Student: The binder covers a helix and the nearby loops on the surface of a PTS EIIB type-2 domain-containing protein from Eubacteriales.

Target sequence: MYKIMTICVNGVGTSIMAKKLVSNSISELGYNIKDIEIDETSFSKVETVSCDLLITTAGLGERIPDSVRSHIDVVTVVNMISGKEKMKEALKPYLEKAANDGLISKK

Starting binder: SREKRIELFRSAIEEFRKYAPDYEDEFSEEINLFQAFADTGDPAVFSDFFGDEDEDEIDEFLEELAEEFASDIRDFIAELRQ

Predicted structure:
Amino acid sequence: MYKIMTICVNGVGTSIMAKKLVSNSISELGYNIKDIEIDETSFSKVETVSCDLLITTAGLGERIPDSVRSHIDVVTVVNMISGKEKMKEALKPYLEKAANDGLISKK
Amino acid sequence: SREKRIELFRSAIEEFRKYAPDYEDEFSEEINLFQAFADTGDPAVFSDFFGDEDEDEIDEFLEELAEEFASDIRDFIAELRQ
């Protein structure tokens, strides 16, 4: 199971929206969403995060420790609840890598 | 119901503006989007979040979103009072 985690600064209603935006973007790129688990975590837990891909904002992305970046792919976007086309663009190379590695499949 | 769902968004926004007005700029994108939905009742304001979903799937998502938004607002305001 390919695991994606999202981190936002603060959210009033954003965890469901971010997951939905990521899920819809993956589906529109042509990948099986059944191969992918999407969950959220907080920046305070970032040093212990366990996932294949971490999605966050540009501001928080600059603060992610090198120890995390050394073993987890990190993607940054302007914000987590808008810009589906920018989310798709950001995810595309990582989803292609995961598919080439046999972790996910195309629909 | 759709009417109850709209009222959840509306009441949560009113509560946020009453108790946390200094934070409106920080959450402006969320608040503006939810206000647009509360004003129109039109799920098309969330069009970026849907692809092939049918009406039942959209209704389920919006029900979950309304509950999370109301809960998040209550929690945020409670944190401000500590």

What does that surface offer?

Tutor: A loop carrying Asn10, Val12 and Gly13 leads into a helix displaying Ile16, Met17, Lys20, Leu21 and Asn24. Beside it lies the stretch from Asn79 to Lys84. Every structure and outcome here is computed, and none is measured. We compare each mutant with the template, the best design so far.

Student: What do E30Q and L65V do to the binder?

Tutor: They make it a much better predicted binder and become part of the template. Glu30 rests against the target's Thr14 and Ile81, whereas Gln30 keeps Thr14 and hydrogen-bonds to Asn10 and the Val12 backbone. An amide can donate hydrogen bonds as well as accept them, which may suit this loop. Val65 retains the leucine's contact with target Met17 and adds Ile16. Either mutation could be responsible.

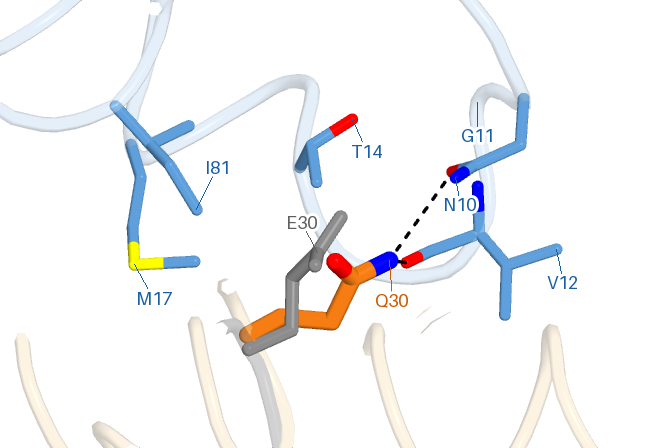
E30Q near target Asn10, Val12 and Thr14, with the old side chain gray, the new one orange and target residues blue. In every panel, a dashed line is a polar contact in that particular model; the text goes by what most predictions agree on, which may be fewer bonds.

Student: What about F49Y with F50L?

Tutor: Predicted binding is weaker. In helix 3, Phe49 nestles among the target's Met17, Lys20, Leu21 and Ile81. Tyrosine gains backbone-mediated hydrogen bonds with Ile81 and Asn24 but leaves Lys20. In the following loop, Leu50 gives up the phenylalanine's Lys20 contact and backbone bond to Asn24. The new bonds apparently fail to compensate.

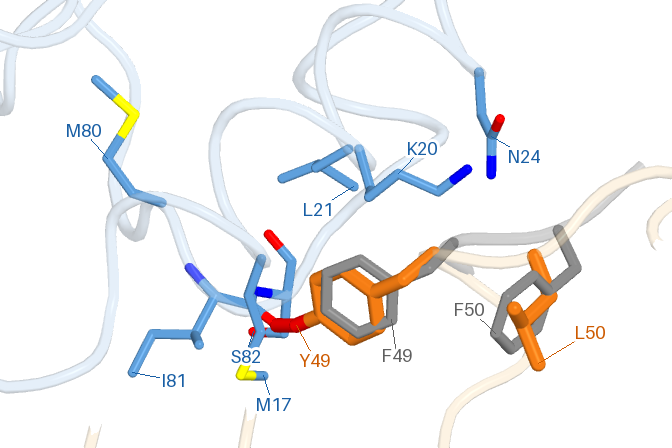
F49Y and F50L beside target Met17, Lys20, Asn24 and Ile81.

Student: And F49Y with I13L?

Tutor: This pair is predicted to destabilize the complex. Position 13, in helix 1, makes no lasting target contact with either side chain. Tyr49 again bonds to the target's Ile81 backbone, but loses its packing against that residue. Both tyrosine mutants suggest this greasy site prefers a ring without a hydroxyl, though neither isolates the change.

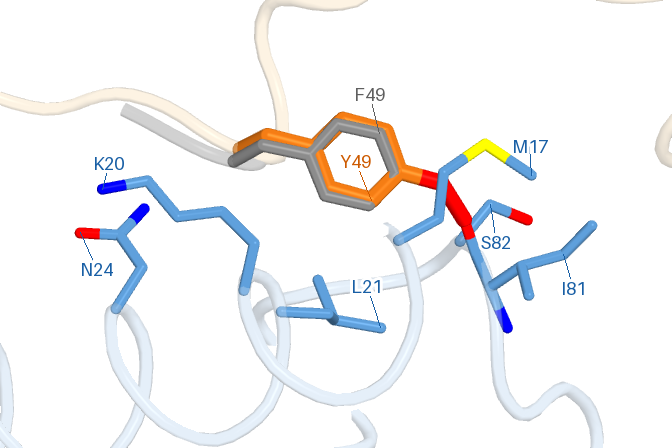
F49Y among target Met17, Lys20, Leu21 and Ile81.

Student: How do Q30E and E68D fare?

Tutor: The mutant is a poorer predicted binder. Glu30 loses the glutamine's bonds to the target's Asn10 and Val12 and leans on Ile81. In helix 4, Glu68 bonds to the backbone of target Ser15 and Ile16, where a helix's first turn typically welcomes a negative charge. The shorter aspartate only touches Ile16. Either loss could matter.

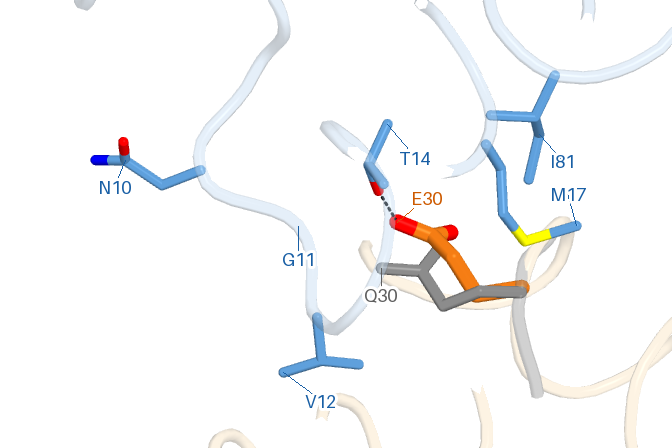
Q30E near target Asn10, Val12, Thr14 and Ile81.

Student: What happens with E64N?

Tutor: Predicted binding is far weaker, and the binder can no longer be placed with confidence. Glu64, in helix 4, only grazes target Ile16, so its contacts don't explain this. Asparagine favors helices less than glutamate does, which is one possible cause.

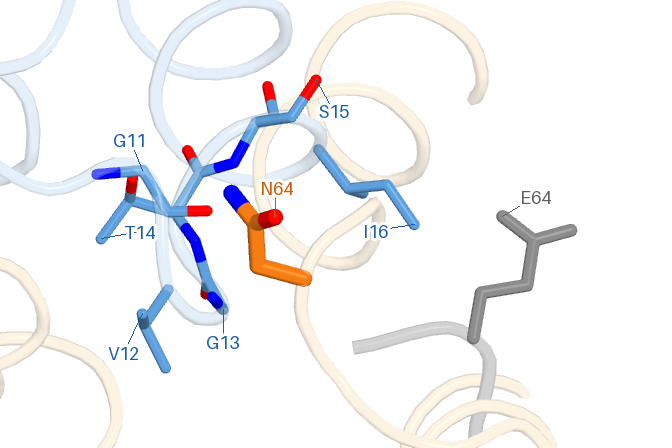
E64N laid onto the template's pose, near target Ser15 and Ile16.

Student: And F69V?

Tutor: It gives a poorer predicted binder. Phe69 lies against the target's Gly13, which the smaller valine scarcely reaches, and neighboring Glu68 loses its hold on target Ser15. Glycine leaves the backbone exposed, and a flat ring probably covers it better.

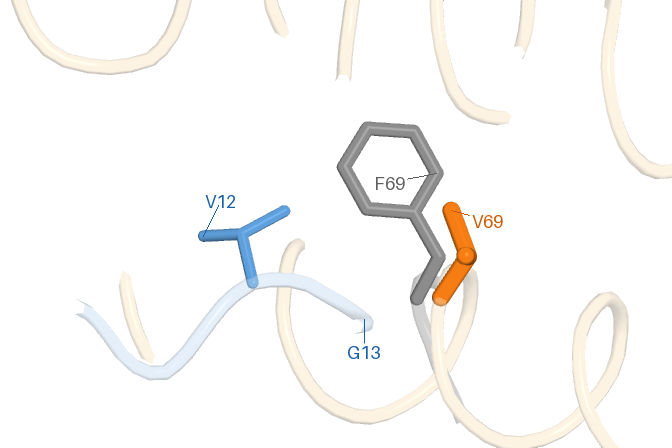
F69V opposite target Val12 and Gly13.

Student: What comes of F61L plus E68Q?

Tutor: Predicted binding weakens. Phe61, in helix 4, spans the target's Ile16, Met17 and Lys20, and leucine lets go of Met17. Gln68 hydrogen-bonds to target Ser15 but lacks the glutamate's bonds to the backbone. Lost packing, lost charge or both may be to blame.

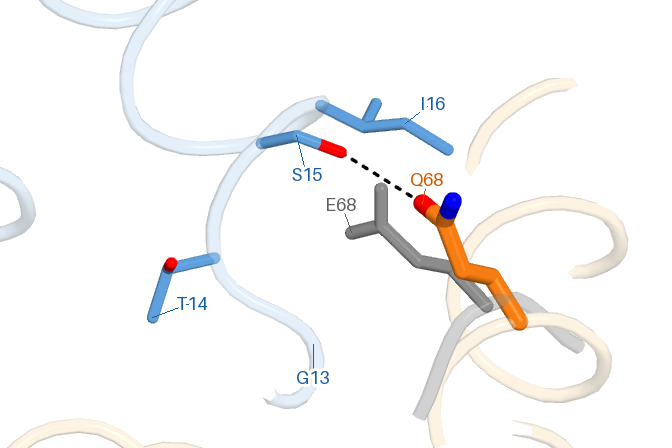
E68Q near target Gly13, Ser15 and Ile16.

Student: How about F27R and L33E, in helix 2?

Tutor: They are predicted to destabilize the complex greatly. Phe27 rests on the target's Asn10 and Val12, while arginine keeps Val12 and bonds to the Asn10 backbone. Position 33 shifts from brushing target Met17 to brushing Ile81 and Ser82. The binder's Glu26 and Gln30 both lose bonds to Asn10. Putting charges in place of hydrophobic residues may unsettle how this helix sits.

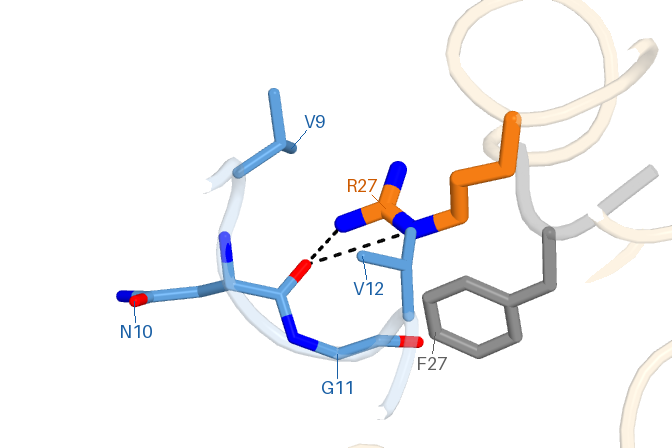
F27R beside target Asn10 and Val12.

Student: What do E64R and E68D do together?

Tutor: Predicted binding is about the same, so the template stays. Arg64 skims target Ile16 just as the glutamate does, and Asp68 again loses the backbone bonds. Elsewhere, binder Glu29 trades target Asn79 for the backbone of Met80 and Ile81, and binder Phe46 meets Met17. These gains may offset the loss, so Glu68's bonds are not indispensable in every setting.

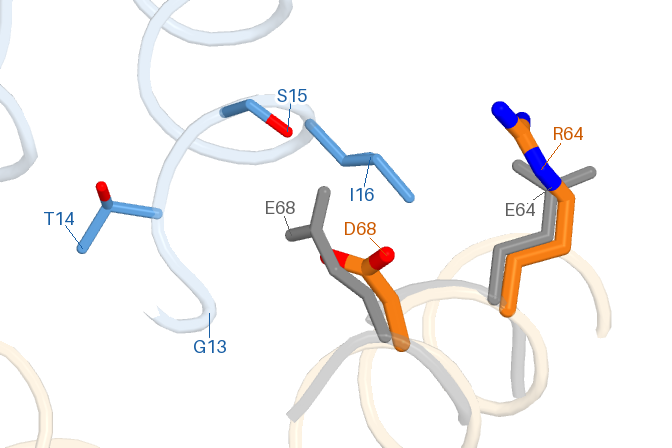
E68D and E64R near target Ser15 and Ile16.

Student: And F27H?

Tutor: It is predicted to stabilize the complex, and His27 is carried forward. Histidine touches the target's Asn10 and Val12 as phenylalanine does, while binder Gln30 loses a hydrogen bond to Asn10. The contacts don't explain the gain, though a smaller, more polar ring may suit this partly polar loop.

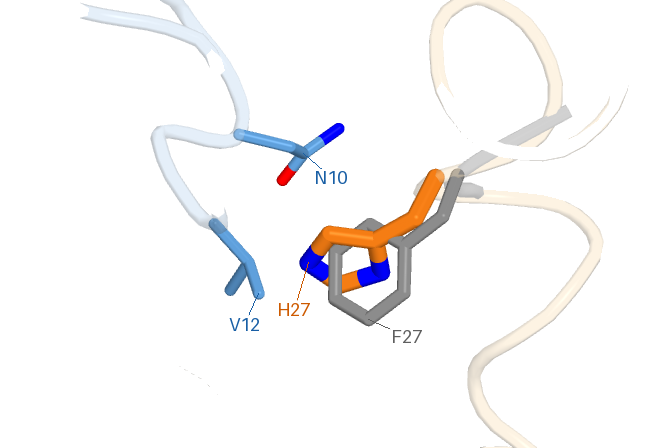
F27H against target Asn10 and Val12.

Student: What does E29Y do?

Tutor: It weakens predicted binding. Glu29, in helix 2, hydrogen-bonds to the target's Asn79. Tyrosine spreads over Asn79, Ile81 and Ser82 without that bond, and binder Glu26 and Asp48 lose bonds too. Broader contact seems a poor trade for these polar links.

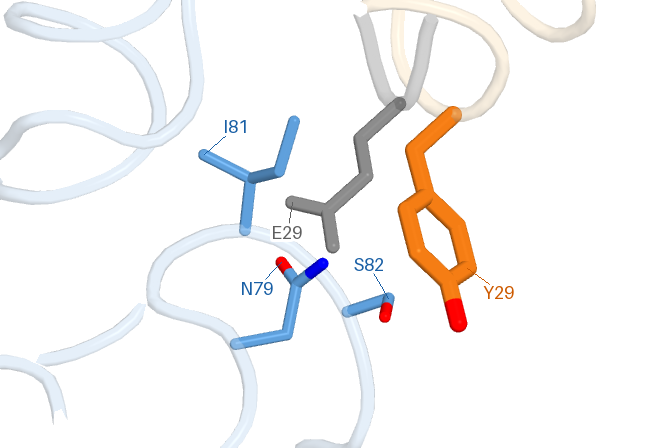
E29Y beside target Asn79, Ile81 and Ser82.

Student: And G51L, in the loop after helix 3?

Tutor: The result is a poorer predicted binder. Gly51 hardly meets the target's Asn24, whereas leucine presses against Asn24 and Glu28. However, binder Phe50 loses its contact with Lys20 and its bond to Asn24, which Phe49 now makes. The loop may need glycine's flexibility to sit well.

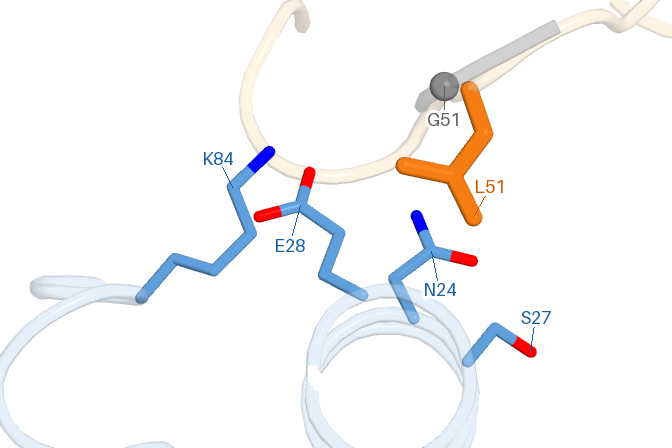
G51L near target Asn24 and Glu28.

Student: How does E68S fare?

Tutor: Predicted binding is much weaker. Serine just brushes target Ile16, losing the glutamate's backbone bonds and its contacts with Gly13 and Ser15. Binder Phe61 also slips off Met17, and Val65 off Ile16. Aspartate is tolerated alongside Arg64, so losing both reach and charge may be what costs so much.

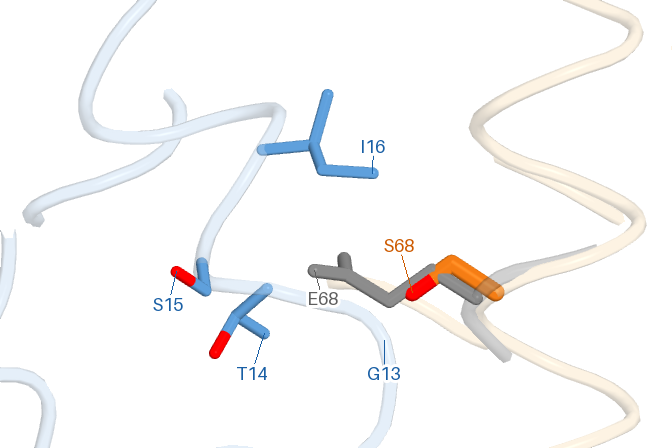
E68S facing target Gly13, Ser15 and Ile16.

Student: What if E29Y and G51L are combined?

Tutor: They are predicted to destabilize the complex severely. No reliable binding position emerges, so there are no new contacts to read. Each is unfavorable alone, and disturbing the contacts near target Asn79 and Asn24 at once plausibly compounds the damage.

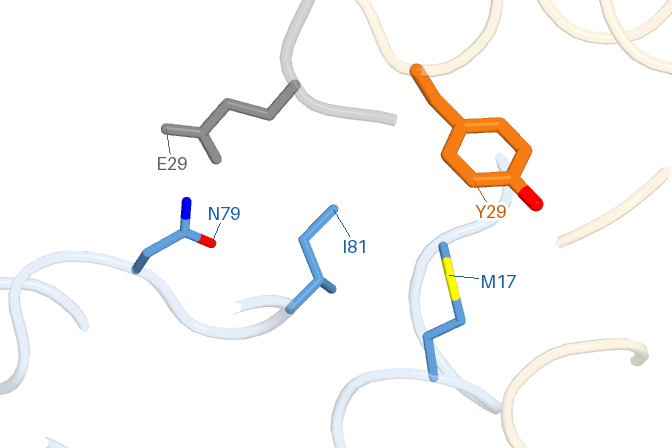
E29Y laid onto the template's pose, near target Asn79 and Ile81.

Student: What about F69W?

Tutor: That is a far poorer predicted binder. Phe69 covers the target's Val12 and Gly13 in this template, but tryptophan keeps only Val12. Since valine also loses ground at Gly13, the site seems to call for phenylalanine's particular size and shape.

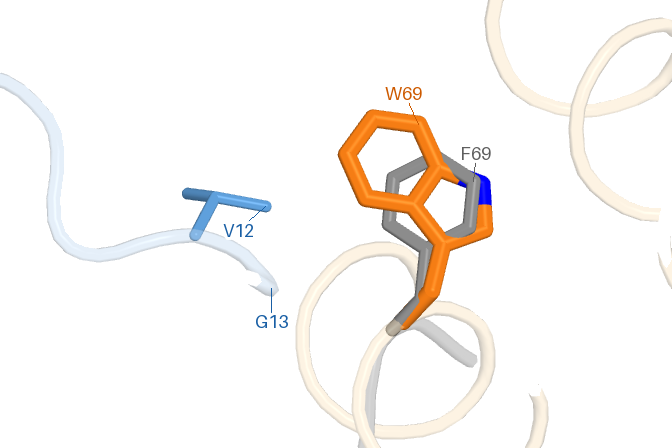
F69W opposite target Val12 and Gly13.

Student: And D48E with I73T?

Tutor: Predicted binding is stronger, and both enter the template. Glu48, in helix 3, preserves the aspartate's hydrogen bonds with the target's Asn24, Gly83 and Lys84. It stops packing against Lys84 but touches and bonds to Ser82. Thr73, like the isoleucine, only skims target Val12, while binder Asp72 settles against Gly13. Glutamate's extra reach is a tempting explanation, but the mutations aren't separated.

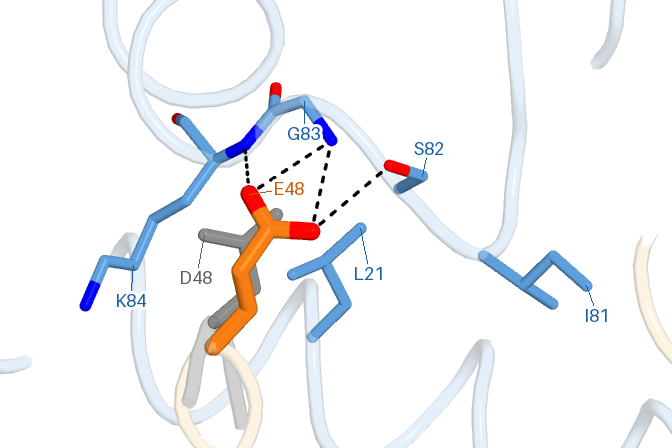
D48E beside target Ser82, Gly83 and Lys84.

Student: What does F50L do alone?

Tutor: Predicted binding is essentially unchanged, and the template keeps Phe50. Leucine again drops the target's Lys20 and the backbone bond to Asn24, but binder Phe49 takes over that bond and Glu48 reaches Leu21. This hints that Tyr49 is the costlier half of the earlier pair, although the templates differ.

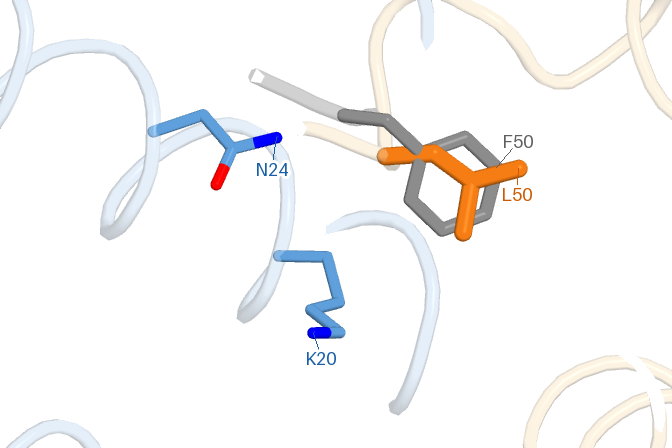
F50L near target Lys20 and Asn24.

Student: And T73W, in helix 4?

Tutor: It is predicted to destabilize the complex. Where threonine makes only glancing contact with target Val12, tryptophan lies against it and bonds to its backbone. But binder His27 loses Val12, and Glu26 and Gln30 lose bonds to Asn10, with Gln30 turning to Gly13, Met17 and Ile81. The bulky ring probably crowds helix 2 away from its contacts.

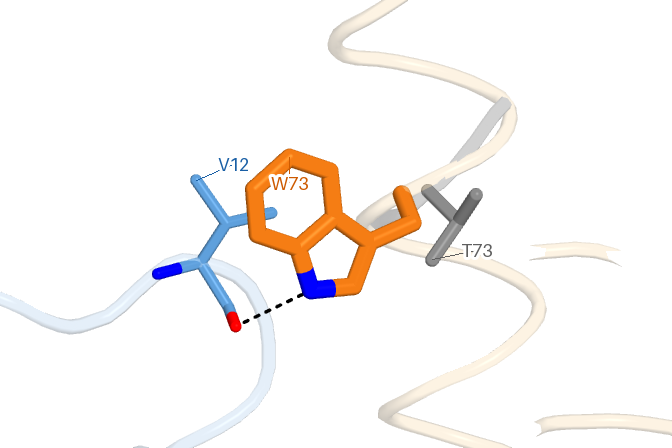
T73W beside target Val12.

Student: Which design comes out best overall?

Tutor: The one carrying F27H, E30Q, D48E, L65V and I73T. It is a far better predicted binder than the start, with a confidently modelled interface.

Its sequence: SREKRIELFRSAIEEFRKYAPDYEDEHSEQINLFQAFADTGDPAVFSEFFGDEDEDEIDEFLEEVAEEFASDTRDFIAELRQ

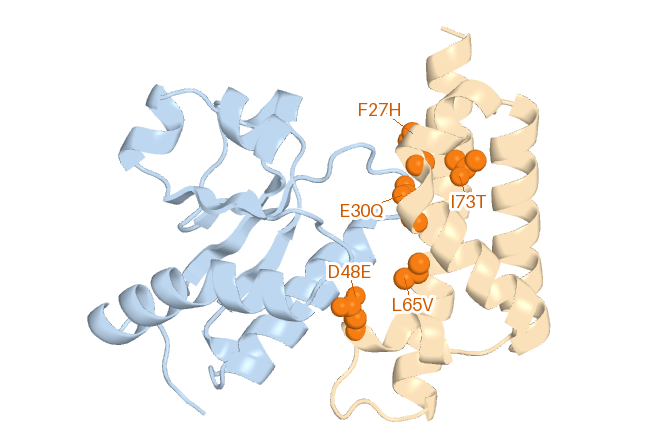
The final complex, with the target pale blue, the binder pale orange and side chains that differ from the start as orange spheres.

Student: So what does this target want from a binder?

Tutor: The predictions favor a hydrophobic center over the target's Ile16, Met17 and Leu21, supplied by binder Phe49, Phe61 and Val65, with Phe69 covering Val12 and Gly13. Around it they favor polar side chains that fit closely. His27 and Gln30 face the target's Asn10 loop, Glu29 bonds to Asn79, Glu48 reaches Ser82 through Lys84, and Glu68 caps the start of the target helix. Some of these preferences rest on paired mutations.

Binder position 50 tolerates leucine, but the predictions favor keeping glycine at 51 and a modest side chain at 73. They argue against tyrosine at 29 and probably 49, valine or tryptophan at 69, asparagine at 64, serine at 68, and charging 27 and 33 together. Above all, they disfavor added bulk that gains a contact while dislodging its neighbors.